Mutating a nanobody against acylphosphatase

The target is acylphosphatase: MGSGGQGNVRAHVYVSGFVQGVGFRYSMLRVARAAGVRGWVRNLRDGRVEAVLEGPEDAVMRVIEWARRGPPGAWVERVEVVWEPYRGEFEGFEVVY

The starting nanobody, numbered sequentially rather than by an antibody scheme: EVQLVESGGGLVQAGGSLRLSCAASGFTFSTYNNYWYRQAPGKEREWVAAINTFGIIRYADSVKGRFTISRDNSKNTVYLQMNSLKPEDTAVYYCNVKEVLDDDEGYQYWGQGTQVTVSS

Computed backbone of the complex, before any changes:
Amino acid sequence: MGSGGQGNVRAHVYVSGFVQGVGFRYSMLRVARAAGVRGWVRNLRDGRVEAVLEGPEDAVMRVIEWARRGPPGAWVERVEVVWEPYRGEFEGFEVVY
Amino acid sequence: EVQLVESGGGLVQAGGSLRLSCAASGFTFSTYNNYWYRQAPGKEREWVAAINTFGIIRYADSVKGRFTISRDNSKNTVYLQMNSLKPEDTAVYYCNVKEVLDDDEGYQYWGQGTQVTVSS
Repeated sequence: MGSGGQGNVRAHVYVSGFVQGVGFRYSMLRVARAAGVRGWVRNLRDGRVEAVLEGPEDAVMRVIEWARRGPPGAWVERVEVVWEPYRGEFEGFEVVY
Repeated sequence: EVQLVESGGGLVQAGGSLRLSCAASGFTFSTYNNYWYRQAPGKEREWVAAINTFGIIRYADSVKGRFTISRDNSKNTVYLQMNSLKPEDTAVYYCNVKEVLDDDEGYQYWGQGTQVTVSS
């Protein structure tokens, strides 16, 4: 995890529930960009939404906390977070396929 | 051409049951979320039930335990089983689908509606 108050982290996130076809990916894009979080988000073929989030720990946590509720119309059953070593490999935040 | 046709509405006494059907043509349900809505006279349309492409189901609090949404992909049809009907369930019931492929810009289709009237 980050240290020194400026630590960058990487979270691999899986969101389960009624989460596809409800604007989840594009809402996450807007939230992530506003928080300065980089990475990507996509729909999985099993009905989940998958994301990788990189950035300052507090910013990444804000996106994760948003994801526990999602946009209006979503029903989030579970958010699974897997912490990974920070890589700094992203230049922005994108919806991918 | 995409079409949704609701059927199964009618007049029923309080405590009775009805089963609504929504038959689709021109697309398959595999990429769409399916919804039921209702609209009583003088009120705004309200959401009743949903089933997604993976079978995950949600209900409005007012109908939980009384209504059951289901889908038969082989018949390209969505159902709403309505039990223990109350006069406040009186409304036009609408079938609605929303495409999953493009969350913000997916096509959305509505049926014509079917009237449900619950007498006291």

Every structure and every effect of a mutation here is predicted by computer, not measured.

1. Binder L101, in CDR3, only grazes R25 on a target helix. Plainly, does L101E help or harm binding? Prediction: It helps, and this variant becomes the parent for the next step. E101 forms a salt bridge with target R25, while binder V100 loses contact with target G21. A carboxylate probably suits the positively charged arginine better than a hydrocarbon does.

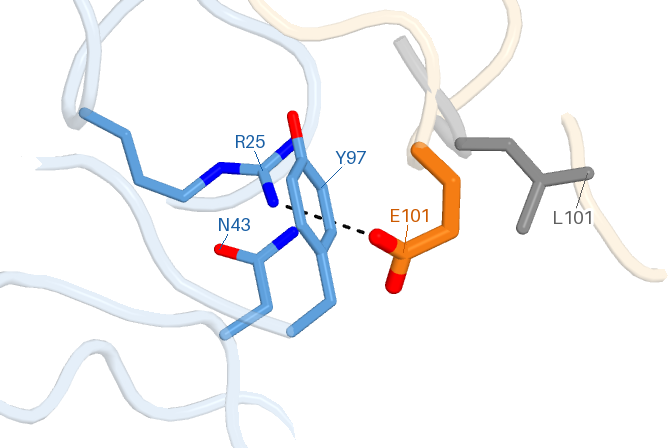
L101E beside target R25, N43 and Y97, with the old side chain gray, the new one orange and target residues blue. Each close-up shows one of several predicted models, with close polar atoms joined by dashes; the text counts only contacts that most of the models share.

2. Binder K98, in CDR3, makes only glancing contact with target G21. Would K98L disrupt binding? Prediction: Yes, severely, so the parent stays. No reliable complex emerges. The lysine's slight contact does not explain this; perhaps it supports the shape of CDR3.

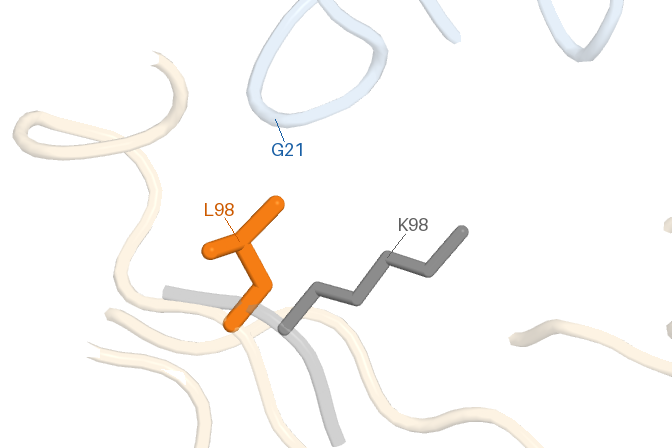
K98L beside target G21.

3. Binder F29 has no lasting target contact, K98 grazes target G21, and E101 pairs with target R25. Should F29L+K98R+E101G go into affinity maturation? Prediction: No; it seems to undermine binding and is dropped. G101 hydrogen-bonds to target R25 through its backbone, and binder D104 gains a bond to the backbone of target Y26. The lost salt bridge is a likely cost, though the other mutations may contribute.

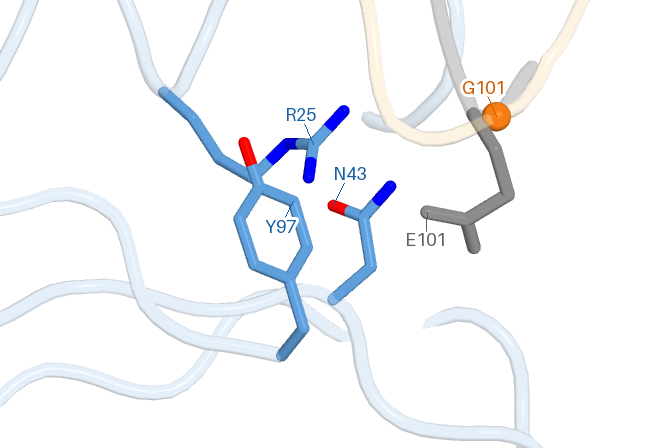
E101G beside target R25, N43 and Y97.

4. Binder N52, in CDR2, rests against target F18. In CDR3, D103 and D104 touch target Y26, and D103 also forms a salt bridge with target R25. Does N52K+D103A+D104N help or harm binding? Prediction: It harms greatly, and the parent stands. The binder's placement becomes uncertain. Removing acids near an arginine and putting lysine against a phenyl ring could both be costly.

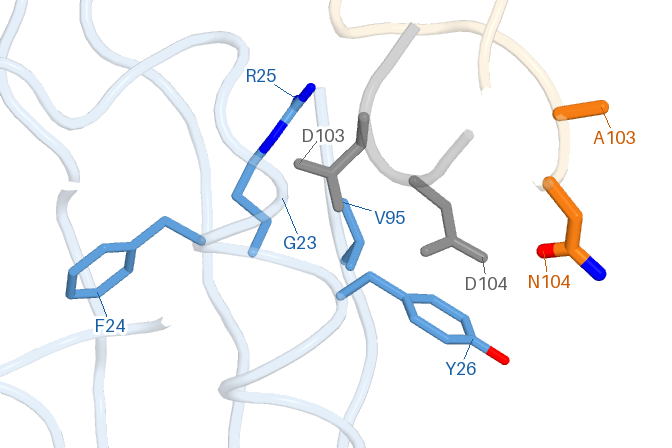
D103A+D104N, overlaid on the parent's pose, near target F24, R25 and Y26.

5. Binder A50, in CDR2, lies against target F18. Would A50R disrupt binding? Prediction: Yes, badly, and alanine stays. No convincing bound arrangement is found. A long, charged arginine probably cannot fit where a methyl group meets the aromatic ring.

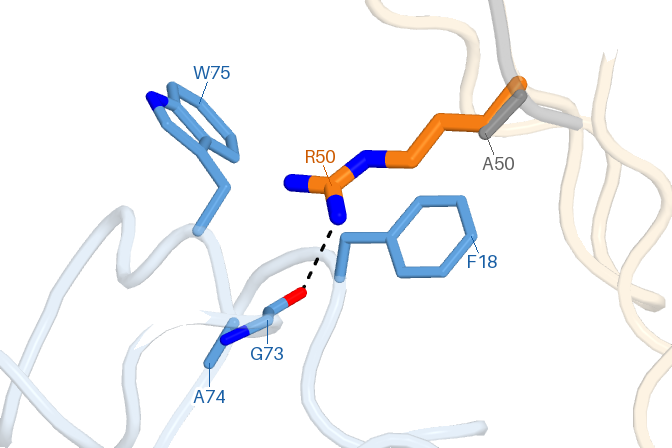
A50R beside target F18 and W75.

6. Binder N33, in CDR1, touches target F18 and hydrogen-bonds to the backbone of target Q20. Should N33T go forward? Prediction: No; it seems to undermine binding severely. The complex can no longer be modelled with confidence. Threonine is polar too, but its shorter, branched side chain may not reach the backbone as the amide does.

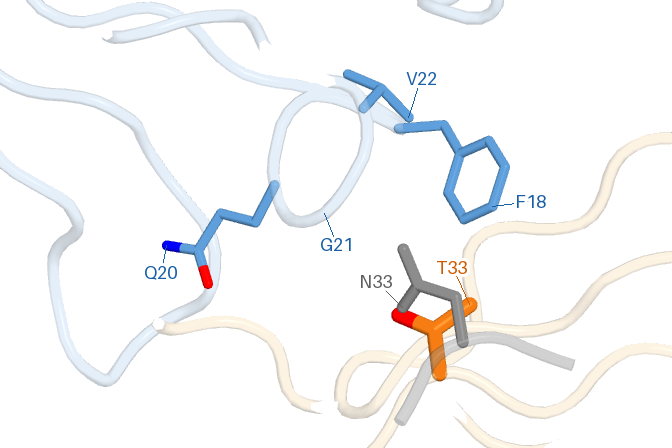
N33T beside target F18 and Q20.

7. Binder R58, in CDR2, leans on target W75, a strand residue, while E99 in CDR3 skims target G21. Does R58K+E99D help or harm binding? Prediction: It helps, giving a new parent. K58 and D99 keep those same contacts, and the backbone of binder V100 gains a hydrogen bond to target N43. Both charges are conserved, so a finer fit seems likely, but neither mutation can be credited alone.

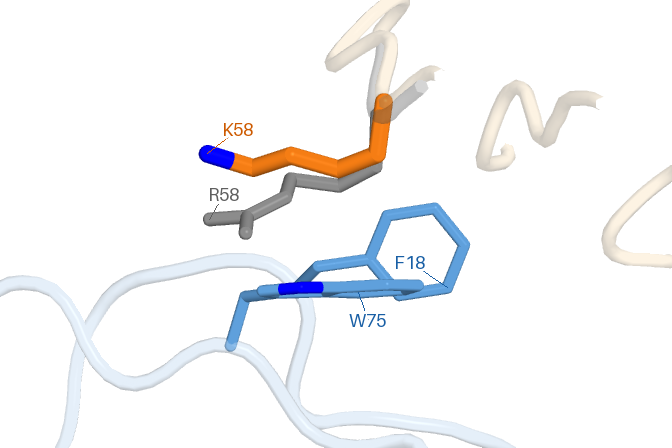
R58K beside target F18 and W75.

8. Binder I56, in CDR2, sits against target loop residues G17 and F18; binder N34 and E105 have no persistent target contact. Would N34A+I56L+E105P disrupt binding? Prediction: No, it enhances binding, and all three join the parent. L56 keeps the same partners, A34 and P105 stay off the target, and binder D103 gains hydrogen bonds to the backbone of target G21 and V22. Proline may steady CDR3, or leucine may fit better; this step cannot separate the three mutations.

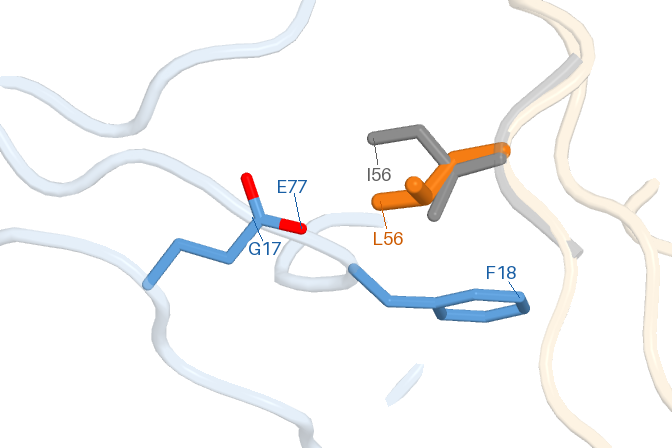
I56L beside target G17, F18 and E77.

9. Binder N33 meets target F18 and Q20, and F54 in CDR2 covers target D46 and G47. Binder D104 touches target Y26 and now forms a salt bridge with target R30. Should N33G+F54Y+D104N go into affinity maturation? Prediction: No; binding seems far weaker. No dependable pose remains. Glycine removes the amide at 33 and asparagine removes the charge at 104, either of which could matter, as could tyrosine's added hydroxyl.

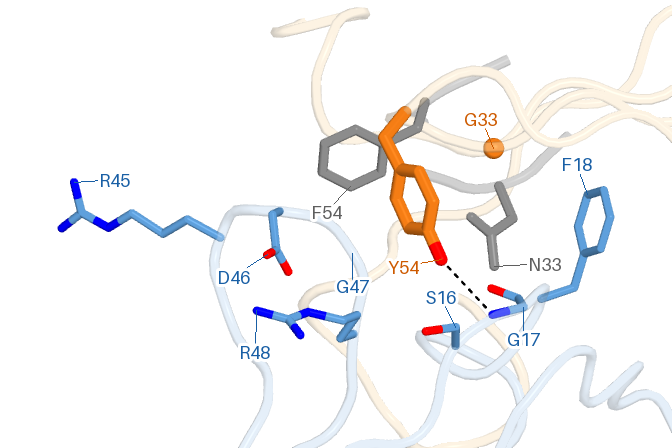
N33G+F54Y near target F18, R45, D46 and G47.

10. Binder L56 contacts target G17 and F18, and K58 lies along target W75. Does L56T+K58R help or harm binding? Prediction: It harms greatly and is discarded. R58 still meets target W75, but T56 reaches only target F18, and binder D103 loses its hold on target G21 and V22. The smaller, polar threonine may cover this patch poorly, although the return to arginine may share the blame.

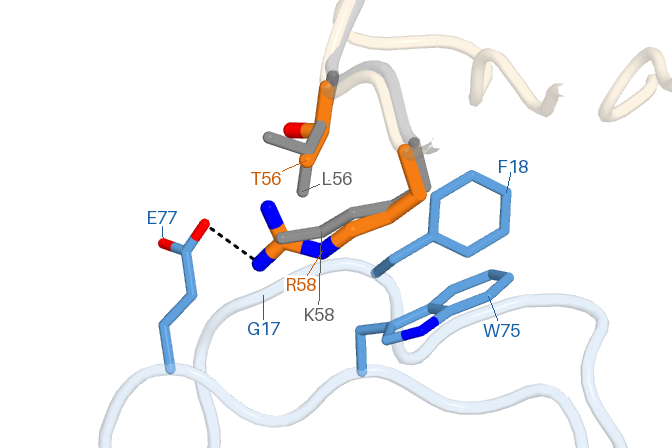
L56T+K58R near target G17, F18 and W75.

11. Binder N33 engages target F18 and the Q20 backbone, while K98 brushes target G21. Would N33I+K98L disrupt binding? Prediction: Yes, severely, and the parent is unchanged. The binder cannot be placed reliably. Isoleucine has no side-chain group for hydrogen bonding, and K98L was damaging alone in step 2, so either might suffice.

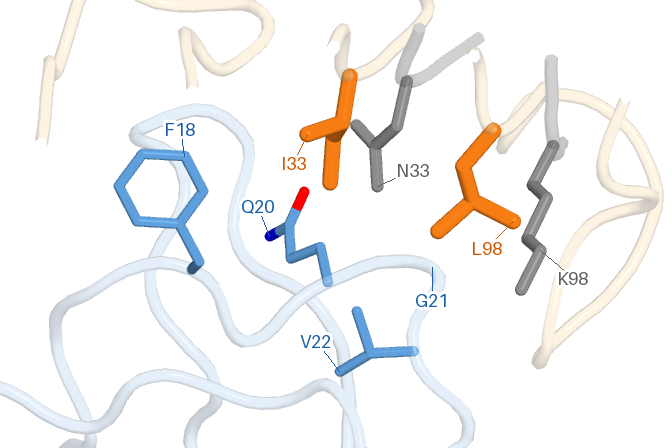
N33I+K98L near target F18, Q20 and G21.

12. Binder F54 rests on target D46 and G47, E101 bonds with target R25 and N43, and D104 meets target Y26 and R30. Should F54S+E101P+D104G be carried forward? Prediction: No; it seems to weaken binding drastically. There is no trustworthy complex to inspect. Losing an aromatic surface together with the acids that pair with the target's arginines probably removes too much.

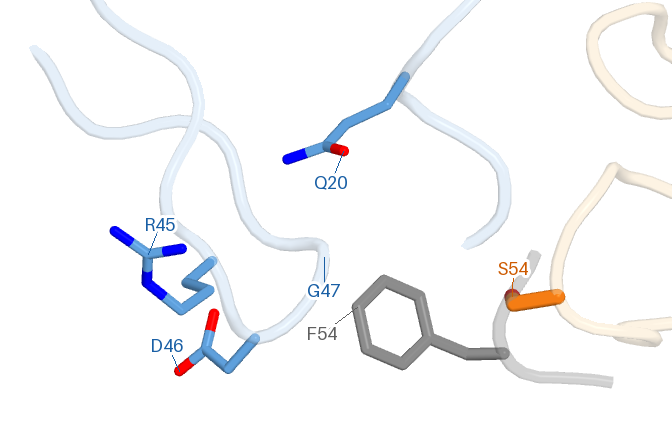
F54S beside target R45, D46 and G47.

13. Binder N33 touches target F18 and Q20. Binder D103 hydrogen-bonds to the backbone of target G21, V22 and G23 and pairs with target R25. Does N33G+D103Y help or harm binding? Prediction: It harms greatly, so the parent holds. The bound arrangement is unresolved. A small carboxylate suits a loop offering backbone NH groups, where bulky, neutral tyrosine probably does not, but losing N33 could also account for the result.

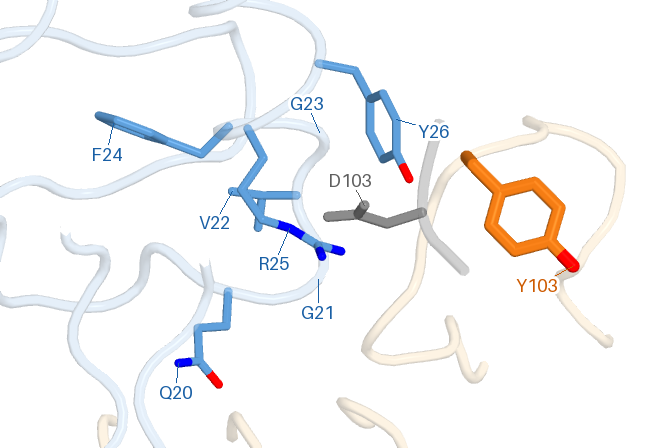
D103Y, overlaid on the parent's pose, near target G21, V22, G23 and R25.

14. Binder V100, in CDR3, touches target Q20, and its backbone hydrogen-bonds to target R25. Would V100P disrupt binding? Prediction: Yes, severely, and valine stays. P100 keeps those contacts and adds backbone hydrogen bonds with target G21 and N43, yet binder D103 loses its bonds to target G21 and V22. Proline's rigid ring may reshape CDR3, so that local gains cost a more valuable interaction farther along.

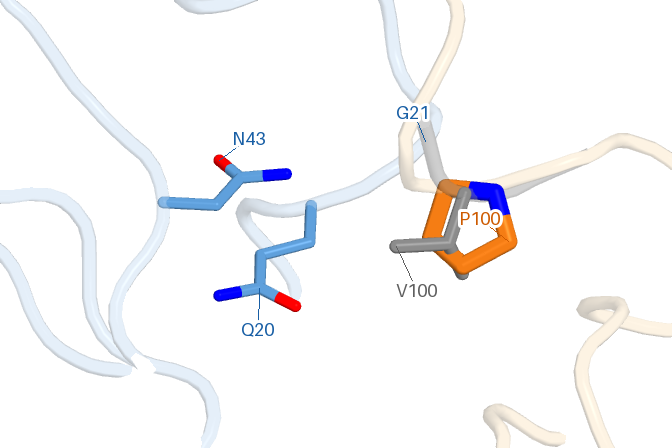
V100P beside target Q20, G21 and N43.

15. Binder N52 contacts target F18, K58 contacts target W75, and E101 bonds with target R25 and N43. Should N52D+K58R+E101L go into affinity maturation? Prediction: No; it seems to undermine binding badly. D52 and R58 keep their aromatic partners, but L101 has no stable contact with the target. Losing the glutamate's bonds is the most visible explanation, though a new charge beside target F18 may hurt too.

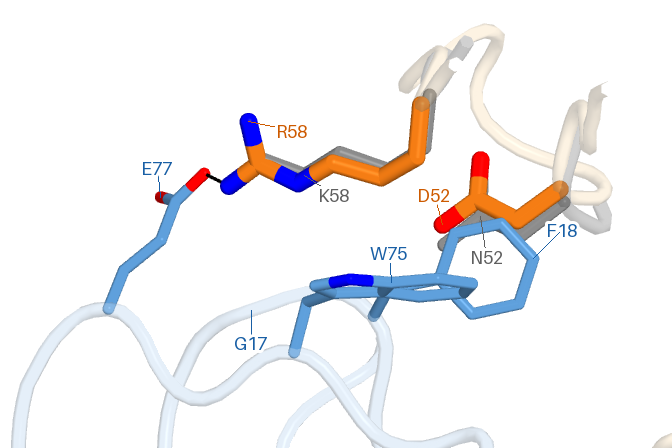
N52D+K58R near target F18 and W75.

16. Binder Y107, in CDR3, makes no sustained contact with the target. Does Y107N help or harm binding? Prediction: Neither, really, and the parent keeps its tyrosine. N107 also stays clear of the target, which probably explains why the exchange matters so little.

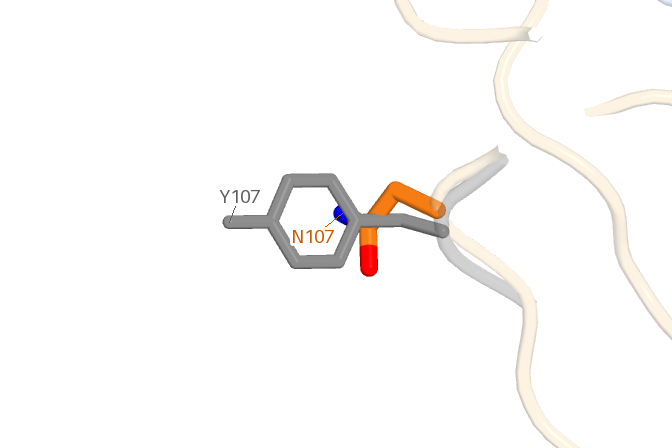
Y107N, with no target residue near enough to draw.

17. Binder K58 lies on target W75, V100 meets target Q20 and R25, and E101 bonds with target R25 and N43. Would K58Y+V100L+E101L disrupt binding? Prediction: Yes, severely, and it is set aside. Y58 touches target F18 and W75 and hydrogen-bonds to target E77. L100 keeps target Q20 and bonds backbone to backbone with target G21, while L101 merely grazes target R25. Binder D102 now engages target G21, G23 and R25, as binder D103 loses target G21 and V22. The new contacts apparently cannot repay what E101 and D103 supplied.

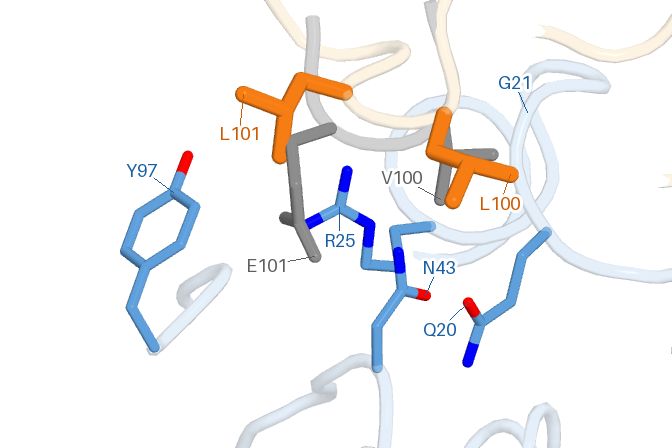
V100L+E101L near target Q20, G21, R25 and N43.

The best design is the parent from step 8, carrying N34A+I56L+R58K+E99D+L101E+E105P. It is predicted to bind far better than the starting nanobody, with a confidently modelled interface.

Its sequence: EVQLVESGGGLVQAGGSLRLSCAASGFTFSTYNAYWYRQAPGKEREWVAAINTFGLIKYADSVKGRFTISRDNSKNTVYLQMNSLKPEDTAVYYCNVKDVEDDDPGYQYWGQGTQVTVSS

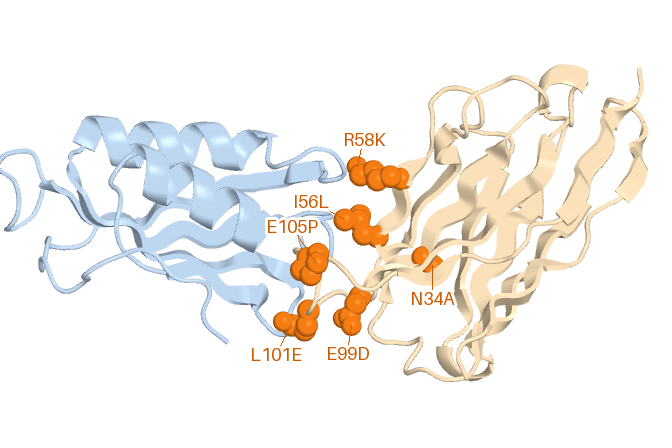
The final complex, with the target pale blue, the binder pale orange and side chains that differ from the start as orange spheres.

What, then, does this target want from a binder? The predictions favor acidic CDR3 side chains facing the target's G21–G23 loop and the helix after it. Binder E101 pairs with target R25 and reaches target N43, and glutamate here is the only gain traced to a single mutation. Binder D103 holds the loop backbone and target R25, while D104 meets target Y26 and R30, though these aspartates were only ever changed alongside other residues.

Around target F18, the predictions favor a close fit from binder N33, Y35, A50, N52 and L56, especially an amide at 33 that reaches the target Q20 backbone and a small side chain at 50. Binder K58 and framework W47 lie against target W75, and the ring of binder F54 covers target D46 and G47.

The predictions argue against a large, charged residue at binder position 50, threonine at 33, proline at 100, loss of the acid at 101, and leucine in place of K98, however little that lysine touches. Above all, they disfavor new contacts that come at the cost of the CDR3 acids' hold on the target's loop and R25.